Researcher: The target is Replication factor A protein 3 from Chytridiomycetes, or possibly one domain of it: MNTPRVNSELIGNFKGKTVRIVGRVLSSMEDGTTILESSDGGQVKVKLTSTNGFQQDLYVEVIGKVESDMSIIESSTVEFGDAMDIDSYNKMVLLSLQFPDLF

The starting nanobody is: QVQLVQSGGGLVQAGGSLRLSCAASVRISSLFFIGWYRQAPGKQRELVADIIIGGILEYADSGKGRFTISRDNAKNTVYLQMNRLKPEDTAVYYCHAASLEGIFQTAWGQGTQVTVSS

Computed backbone of the complex, before any changes:
């Protein structure tokens, strides 16, 4: 397991660690502050460092470090586009943590 | 692209049995999960059973003890054996799989009608 995949409910278990999260962009501000709707429906705050923002409703993957306030400082991103099977992705997140040797 | 082709299904009397098949275009062992959902008229799709990576089996309560999911890796095919069928099992059954070869993606089979008469 390289970078653990998480959703909003799991982030608190990974403070200080680098994680991978996928979500739909709810808002993205000029200062890099971005709110994602995670695969479990919860919201996650991301501070972008490598780009200035995303269009609303894009699905993006963010790799970044979890801060003590549960926000993520982003180090890289991948855009998935405007459609994604997010519920099946959430199932994969849960499975990857339950069976880490298989992922 | 994962492609799923279903076969089986049909009309059966209550108490009878059916076996559904789902052939995948990729190796079943490389999928995060593959299995079966069903949708009755006016209801949302619900999980029936699936095989999770590592060979772990997951069954919904509605068919537990009556339904068995299995696979034949040589044929890239997953089976759902449904025994002691009830009218409440009447639905369209869909094969569903998820892969992360490259980008995360999922696939649905075309659907197979199962009708259980009383």
């Amino acid at each position: 397991m390289n970078t653990p995949r998480v959703n909003s409910e799991l982030i608190g278990n990974f403070k200080g660690k680098t994680v991978r999260i996928v979500g739909r962009v709810l808002s993205s501000m000029e200062d890099g502050t971005t709110i994602l709707e995670s695969s479990d429906g919860g919201q996650v705050k991301v501070k972008l460092t490598s780009t200035n923002g995303f269009q609303q409703d894009l699905y993006v993957e963010v790799i970044g470090k979890v801060e003590s306030d549960m926000s993520i400082i982003e180090s890289s991103t991948v855009e998935f586009g405007d459609a994604m099977d997010i519920d099946s992705y959430n199932k994969m997140v849960l499975l990857s943590l339950q069976f880490p040797d298989l992922f | 692209q994962v492609q799923l082709v279903q076969s089986g299904g049909g009309l059966v009397q209550a108490g009878g049995s059916l076996r559904l098949s789902c052939a995948a275009s990729v190796r079943i062992s490389s999928l995060f999960f593959i299995g079966w959902y069903r949708q009755a008229p006016g209801k949302q799709r619900e999980l029936v059973a699936d095989i999770i990576i590592g060979g772990i089996l997951e069954y919904a309560d509605s068919g537990k003890g009556r339904f068995t999911i299995s696979r034949d890796n040589a044929k890239n095919t997953v089976y759902l054996q449904m025994n002691r069928l009830k009218p409440e099992d009447t639905a369209v059954y869909y094969c569903h799989a998820a892969s992360l070869e490259g980008i995360f993606q999922t696939a649905w089979g075309q659907g197979t009608q199962v009708t259980v008469s009383s």

Where do they meet?

Modeller: On a largely helical patch and its neighbouring loops. All structures and outcomes here are calculated, not measured, and numbering runs sequentially along each chain.

The binder's Phe32, Ile52, Ile53 and Ile56 cover the target's Met92, Leu95, Phe99, Leu102 and Phe103. Binder Asp50 and Glu58 form salt bridges with target Lys91, while binder Phe33 lies against that lysine and Ser88. In CDR3, Phe104 rests on the target's Met84, Ser88, Tyr89 and Met92, and His96 and Thr106 hydrogen-bond to target Ser88 and Asp85, respectively.

Researcher: What does Ser99Trp do in the binder's CDR3?

Modeller: Predicted binding is stronger, making this the running best. Neither side chain holds a steady contact with the target, but the binder's His96 and Trp108 gain hydrogen bonds to target Asp85. The effect may be indirect, through the loop's shape.

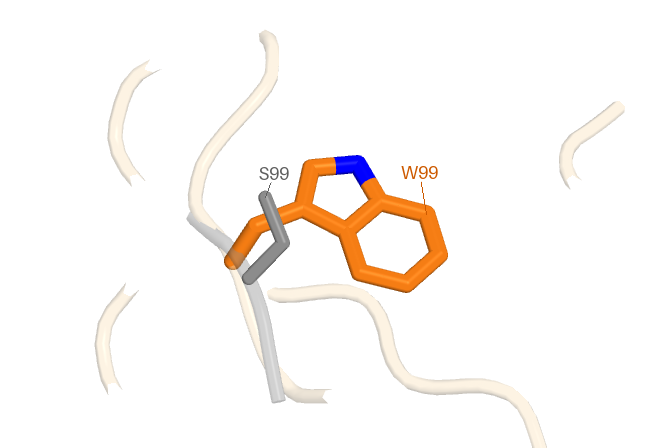
Ser99Trp, with the old side chain gray and the new one orange; target residues, blue in these close-ups, are too distant to appear here. Throughout, dashed lines are the polar contacts of just the one model drawn; the description keeps to bonds found in a majority of the models.

Researcher: And adding Phe32Val+Phe33Trp+Glu58Asp?

Modeller: This mutant is more likely to bind, by the model, and all three mutations carry forward. The contacts don't explain why. In CDR1, Val32 keeps target Phe103 but leaves Met92, and Trp33 covers the same residues as before. In CDR2, the shorter Asp58 loses the salt bridge to target Lys91. The binder's His96 and Trp108 also lose hydrogen bonds.

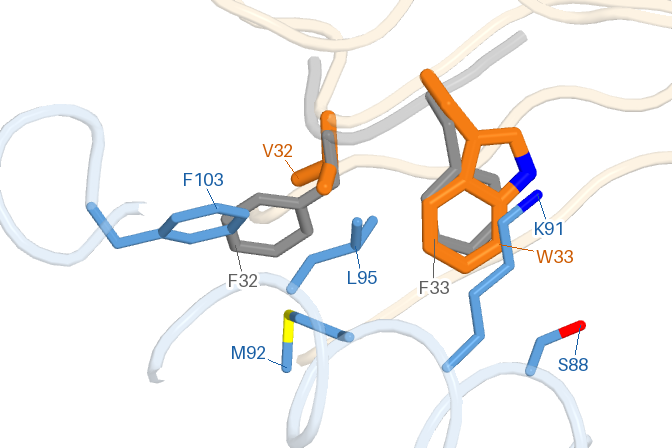
Phe32Val and Phe33Trp with target Ser88, Lys91, Met92, Leu95 and Phe103.

Researcher: How does Trp33Glu+His96Ser+Thr106Ser fare?

Modeller: Predicted binding is weaker, so the running best stays. Glu33 gains a salt bridge to target Lys91 but gives up the ring's packing on Ser88, Met92 and Leu95. Ser96 loses histidine's faint contacts, and Ser106 keeps only the hydrogen bond to target Asp85. Lost packing may outweigh the new charge pair.

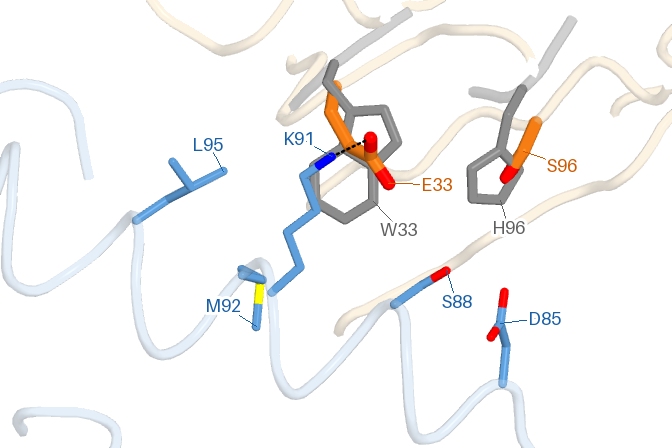
Trp33Glu and His96Ser with target Asp85, Ser88, Lys91, Met92 and Leu95.

Researcher: What about Ile52Arg+Leu100Tyr+Ile103Met?

Modeller: The model finds it less likely to bind, and it is dropped. Arg52 still touches target Leu95 but brings a positive charge near Lys91, a plausible penalty. Tyr100 keeps target Met92, adds Arg5 and hydrogen-bonds to Glu61, while Met103 stays on target Phe80. Binder Trp33 slips off target Leu95. No single mutation can be blamed.

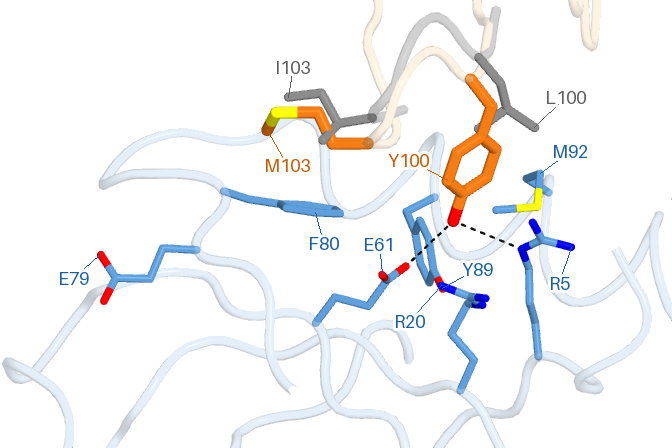
Leu100Tyr and Ile103Met near target Arg5, Glu61, Phe80 and Met92.

Researcher: And Trp33Phe+Ile103Leu?

Modeller: The pair gives stronger predicted binding and becomes the running best. Phe33 retains target Ser88, Lys91 and Leu95, though not Met92. Leu103 reaches Val78 as well as Phe80, extending the hydrophobic contact on the target's strands. Binder Leu100 picks up target Phe103, and the His96 and Trp108 hydrogen bonds return. Either mutation could be responsible.

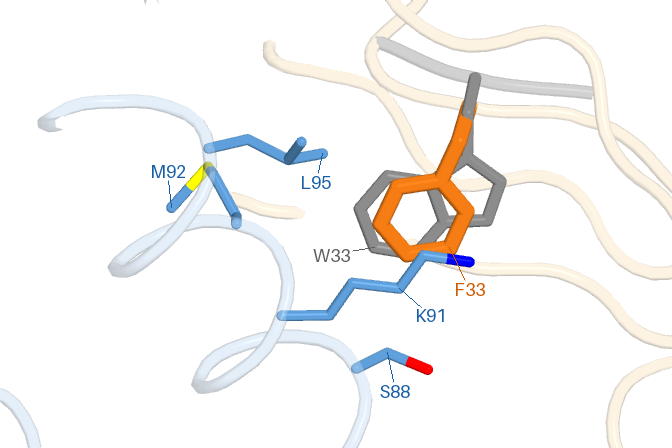
Trp33Phe with target Ser88, Lys91, Met92 and Leu95.

Researcher: What happens with Phe33Leu+Asp50Phe+Gly54Asn?

Modeller: Predicted binding is far weaker, and none is kept. Phe50 packs against target Lys91 and Leu95, but removes the lysine's remaining salt bridge. Leu33 only grazes Leu95, losing the ring's wider coverage. Asn54 leans on target Leu102, which glycine hardly reached, while binder Ile53 and Leu100 both leave target Phe103. Depriving Lys91 of both its acid and its ring is a likely cost.

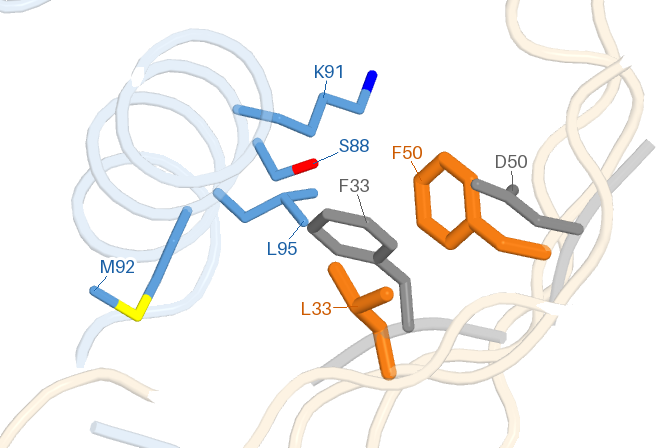
Phe33Leu and Asp50Phe with target Ser88, Lys91, Met92 and Leu95.

Researcher: How about Ile53Met+His96Tyr+Thr106His?

Modeller: By the model, it is much less likely to bind, so it is set aside. No reliable pose emerges, leaving only the old contacts to reason from. Ile53 covers target Leu102 and Phe103, His96 hydrogen-bonds to Asp85 and Ser88, and Thr106 to Asp85. Bulkier residues may disrupt that polar cluster.

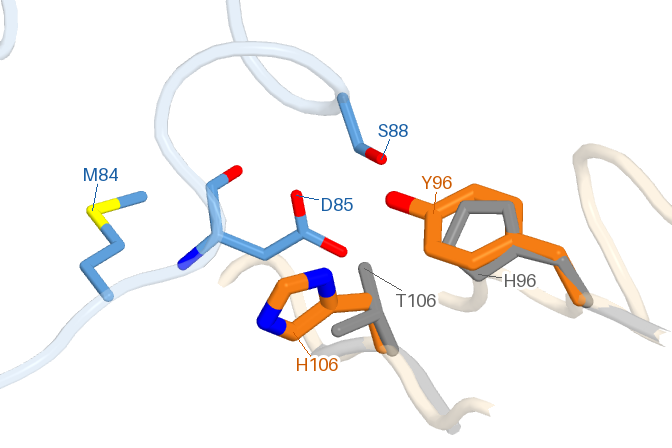
His96Tyr and Thr106His laid onto the earlier design's pose, with target Met84, Asp85 and Ser88.

Researcher: What does Ser29Phe+Leu57Ala+Asp58Glu do?

Modeller: It strengthens predicted binding and takes over as the running best. Glu58, longer than aspartate by one carbon, restores the salt bridge to target Lys91, and binder Ile52 gains target Phe99. Positions 29 and 57 make no lasting target contact before or after. The bridge is the most visible explanation, but it isn't isolated, and an earlier mutant improved despite losing it.

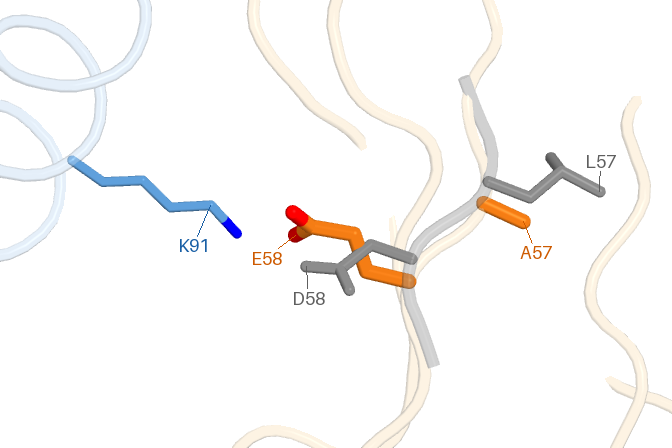
Asp58Glu and Leu57Ala with target Lys91.

Researcher: And Phe29Ser+Val32Leu+Leu103Thr?

Modeller: Binding is predicted to weaken, so the running best holds. Leu32 touches target Met92 and Phe103, as valine does by now, and position 29 stays out of contact. The smaller, more polar Thr103 keeps target Phe80 but loses Val78, which may account for the decline.

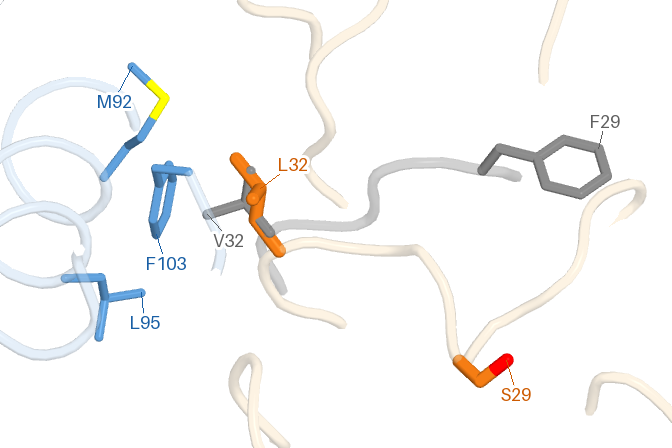
Val32Leu and Phe29Ser with target Met92, Leu95 and Phe103.

Researcher: What about Phe104Thr alone?

Modeller: Predicted binding becomes far weaker, and the mutation is rejected. The model can no longer place the binder confidently. The phenylalanine sits against target Met84, Ser88, Tyr89 and Met92, a mostly hydrophobic surface that threonine is probably too small and polar to fill. Here the loss traces to one position.

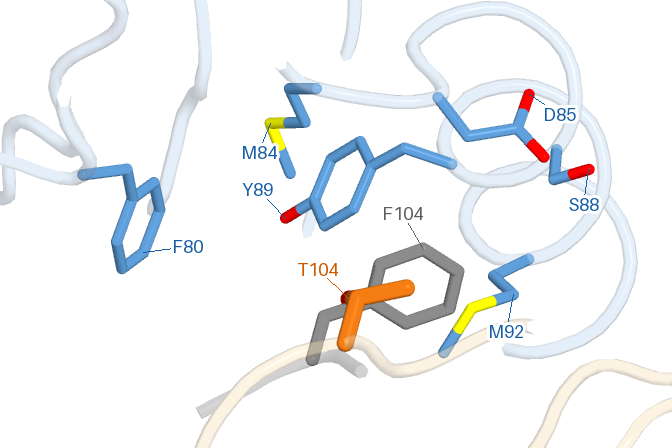
Phe104Thr with target Phe80, Met84, Ser88, Tyr89 and Met92.

Researcher: How does Phe33Leu+Gly54Phe+Leu100Lys come out?

Modeller: Much less likely to bind, by the model, with no dependable pose; it is discarded. It removes the ring lying on target Ser88 and Lys91, adds bulk beside Leu102, and puts a charge where leucine meets target Met92 and Phe103. Any of these could hurt.

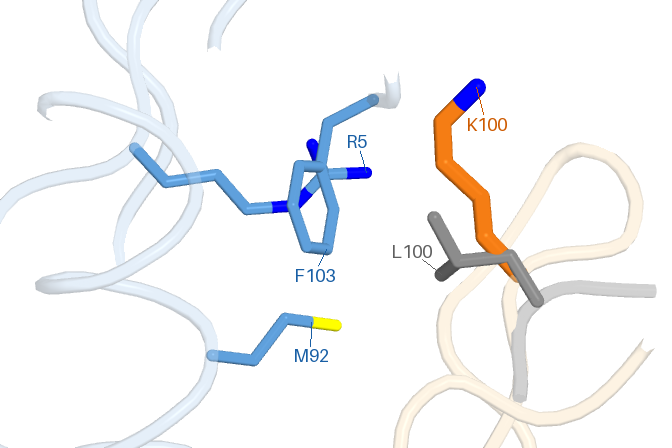
Leu100Lys with target Arg5, Met92 and Phe103.

Researcher: And His96Ser+Phe104His?

Modeller: The running best stays, as predicted binding is much weaker and the pose uncertain. Serine may be too short for His96's hydrogen bonds to target Asp85 and Ser88. Histidine keeps a ring at 104, but a smaller, polar one, presumably ill suited to the target's methionines.

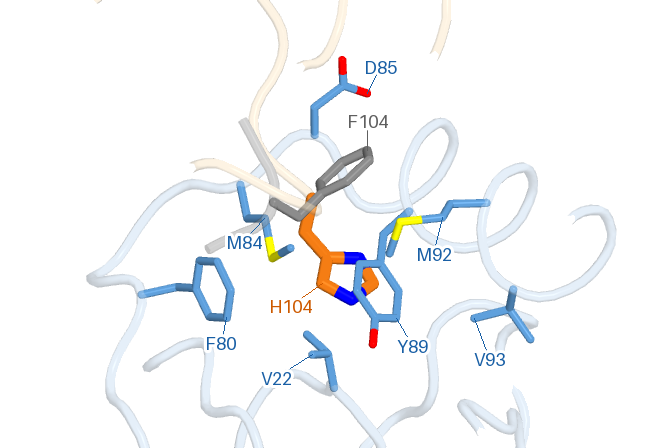
Phe104His laid onto the earlier design's pose, near target Phe80, Met84, Tyr89 and Met92.

Researcher: What of Val32Ile+Phe104Met+Thr106Arg?

Modeller: The model rates it far less likely to bind and finds no convincing placement, so nothing carries over. Isoleucine is a modest change beside target Met92 and Phe103. Methionine is hydrophobic but lacks Phe104's flat ring, and arginine, though opposite in charge to target Asp85, may not fit where threonine does.

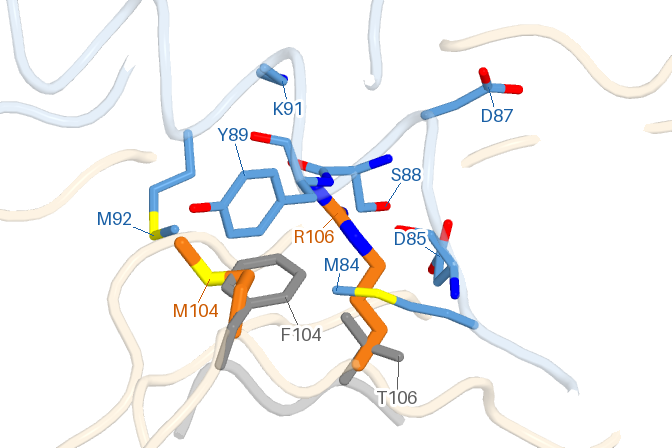
Phe104Met and Thr106Arg laid onto the earlier design's pose, near target Met84, Asp85, Tyr89 and Met92.

Researcher: And Ile53Leu+Leu103Met?

Modeller: Weaker predicted binding leaves the running best in place. Leu53 preserves the contacts with target Leu102 and Phe103. Met103 touches target Phe80 but misses Val78, as isoleucine and threonine do, suggesting that leucine's shape suits this spot.

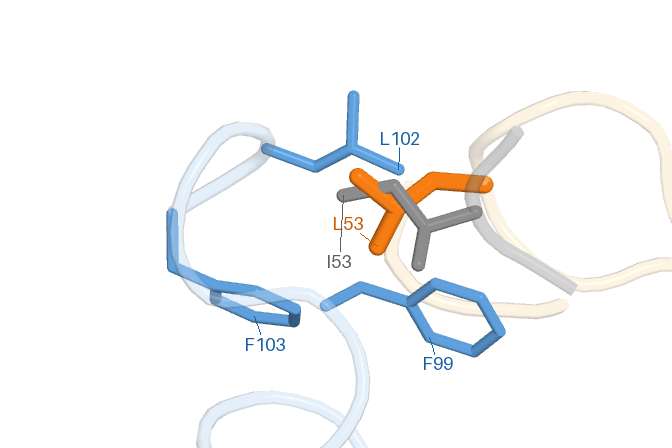
Ile53Leu with target Phe99, Leu102 and Phe103.

Researcher: What does Leu100Tyr do by itself?

Modeller: It makes the binder less likely to bind, by the model, and isn't kept. Tyrosine retains target Met92 and hydrogen-bonds to Arg5, but loses target Phe103, while binder Leu103 comes off Val78. The polar gain apparently doesn't repay the disturbed packing.

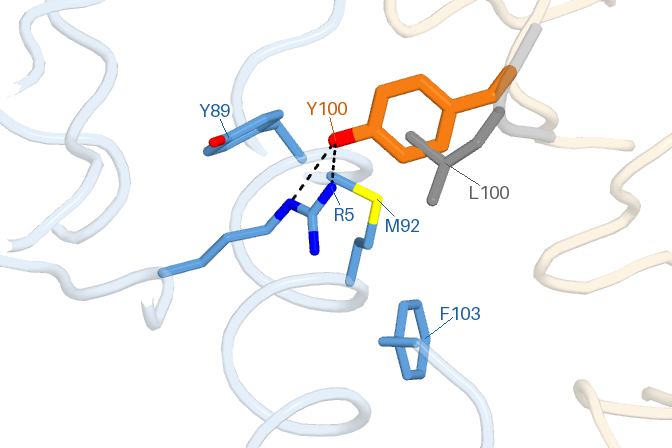
Leu100Tyr with target Arg5, Tyr89, Met92 and Phe103.

Researcher: And Phe33Glu+Phe104Leu?

Modeller: Predicted binding is far weaker, without a trustworthy pose, and the pair is dropped. The binder loses both the ring on target Ser88 and Lys91 and the ring between Met84, Tyr89 and Met92. That fits the other replacements of Phe104, though glutamate may share the blame.

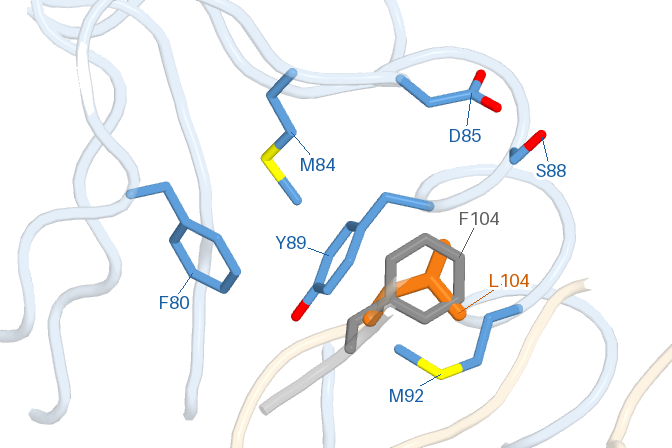
Phe104Leu laid onto the earlier design's pose, near target Met84, Ser88, Tyr89 and Met92.

Researcher: Which design is best overall?

Modeller: The one carrying Ser29Phe+Phe32Val+Leu57Ala+Ser99Trp+Ile103Leu, with positions 33 and 58 back at their starting residues. Its predicted binding is far stronger than the starting design's, and its modelled interface is confident: QVQLVQSGGGLVQAGGSLRLSCAASVRIFSLVFIGWYRQAPGKQRELVADIIIGGIAEYADSGKGRFTISRDNAKNTVYLQMNRLKPEDTAVYYCHAAWLEGLFQTAWGQGTQVTVSS

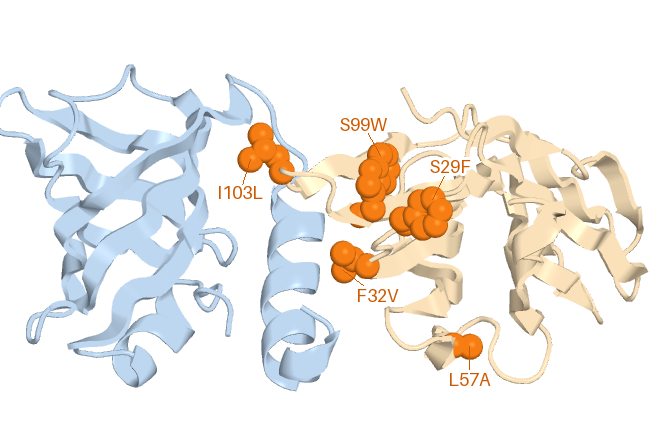
The final complex, with the target pale blue, the binder pale orange and side chains that differ from the start as orange spheres.

Researcher: So what does this target want from a binder?

Modeller: The predictions favor broad hydrophobic packing supported by a few polar partners. The clearest preference is for phenylalanine at binder position 104, against target Met84, Tyr89 and Met92. Leucine at 100 suits target Met92 and Phe103, and leucine at 103 spans Val78 and Phe80. Binder Val32, Ile52, Ile53 and Ile56 cover the rest of the nonpolar patch. Trp99 helps without a steady contact of its own.

On evidence from combined mutations, the predictions also favor an aromatic ring at 33, acids at 50 and 58 for target Lys91, and His96 and Thr106 for target Asp85 and Ser88. They argue against replacing Phe104, putting positive charge near Lys91, crowding Asp85, or trading hydrophobic packing for an extra hydrogen bond or salt bridge.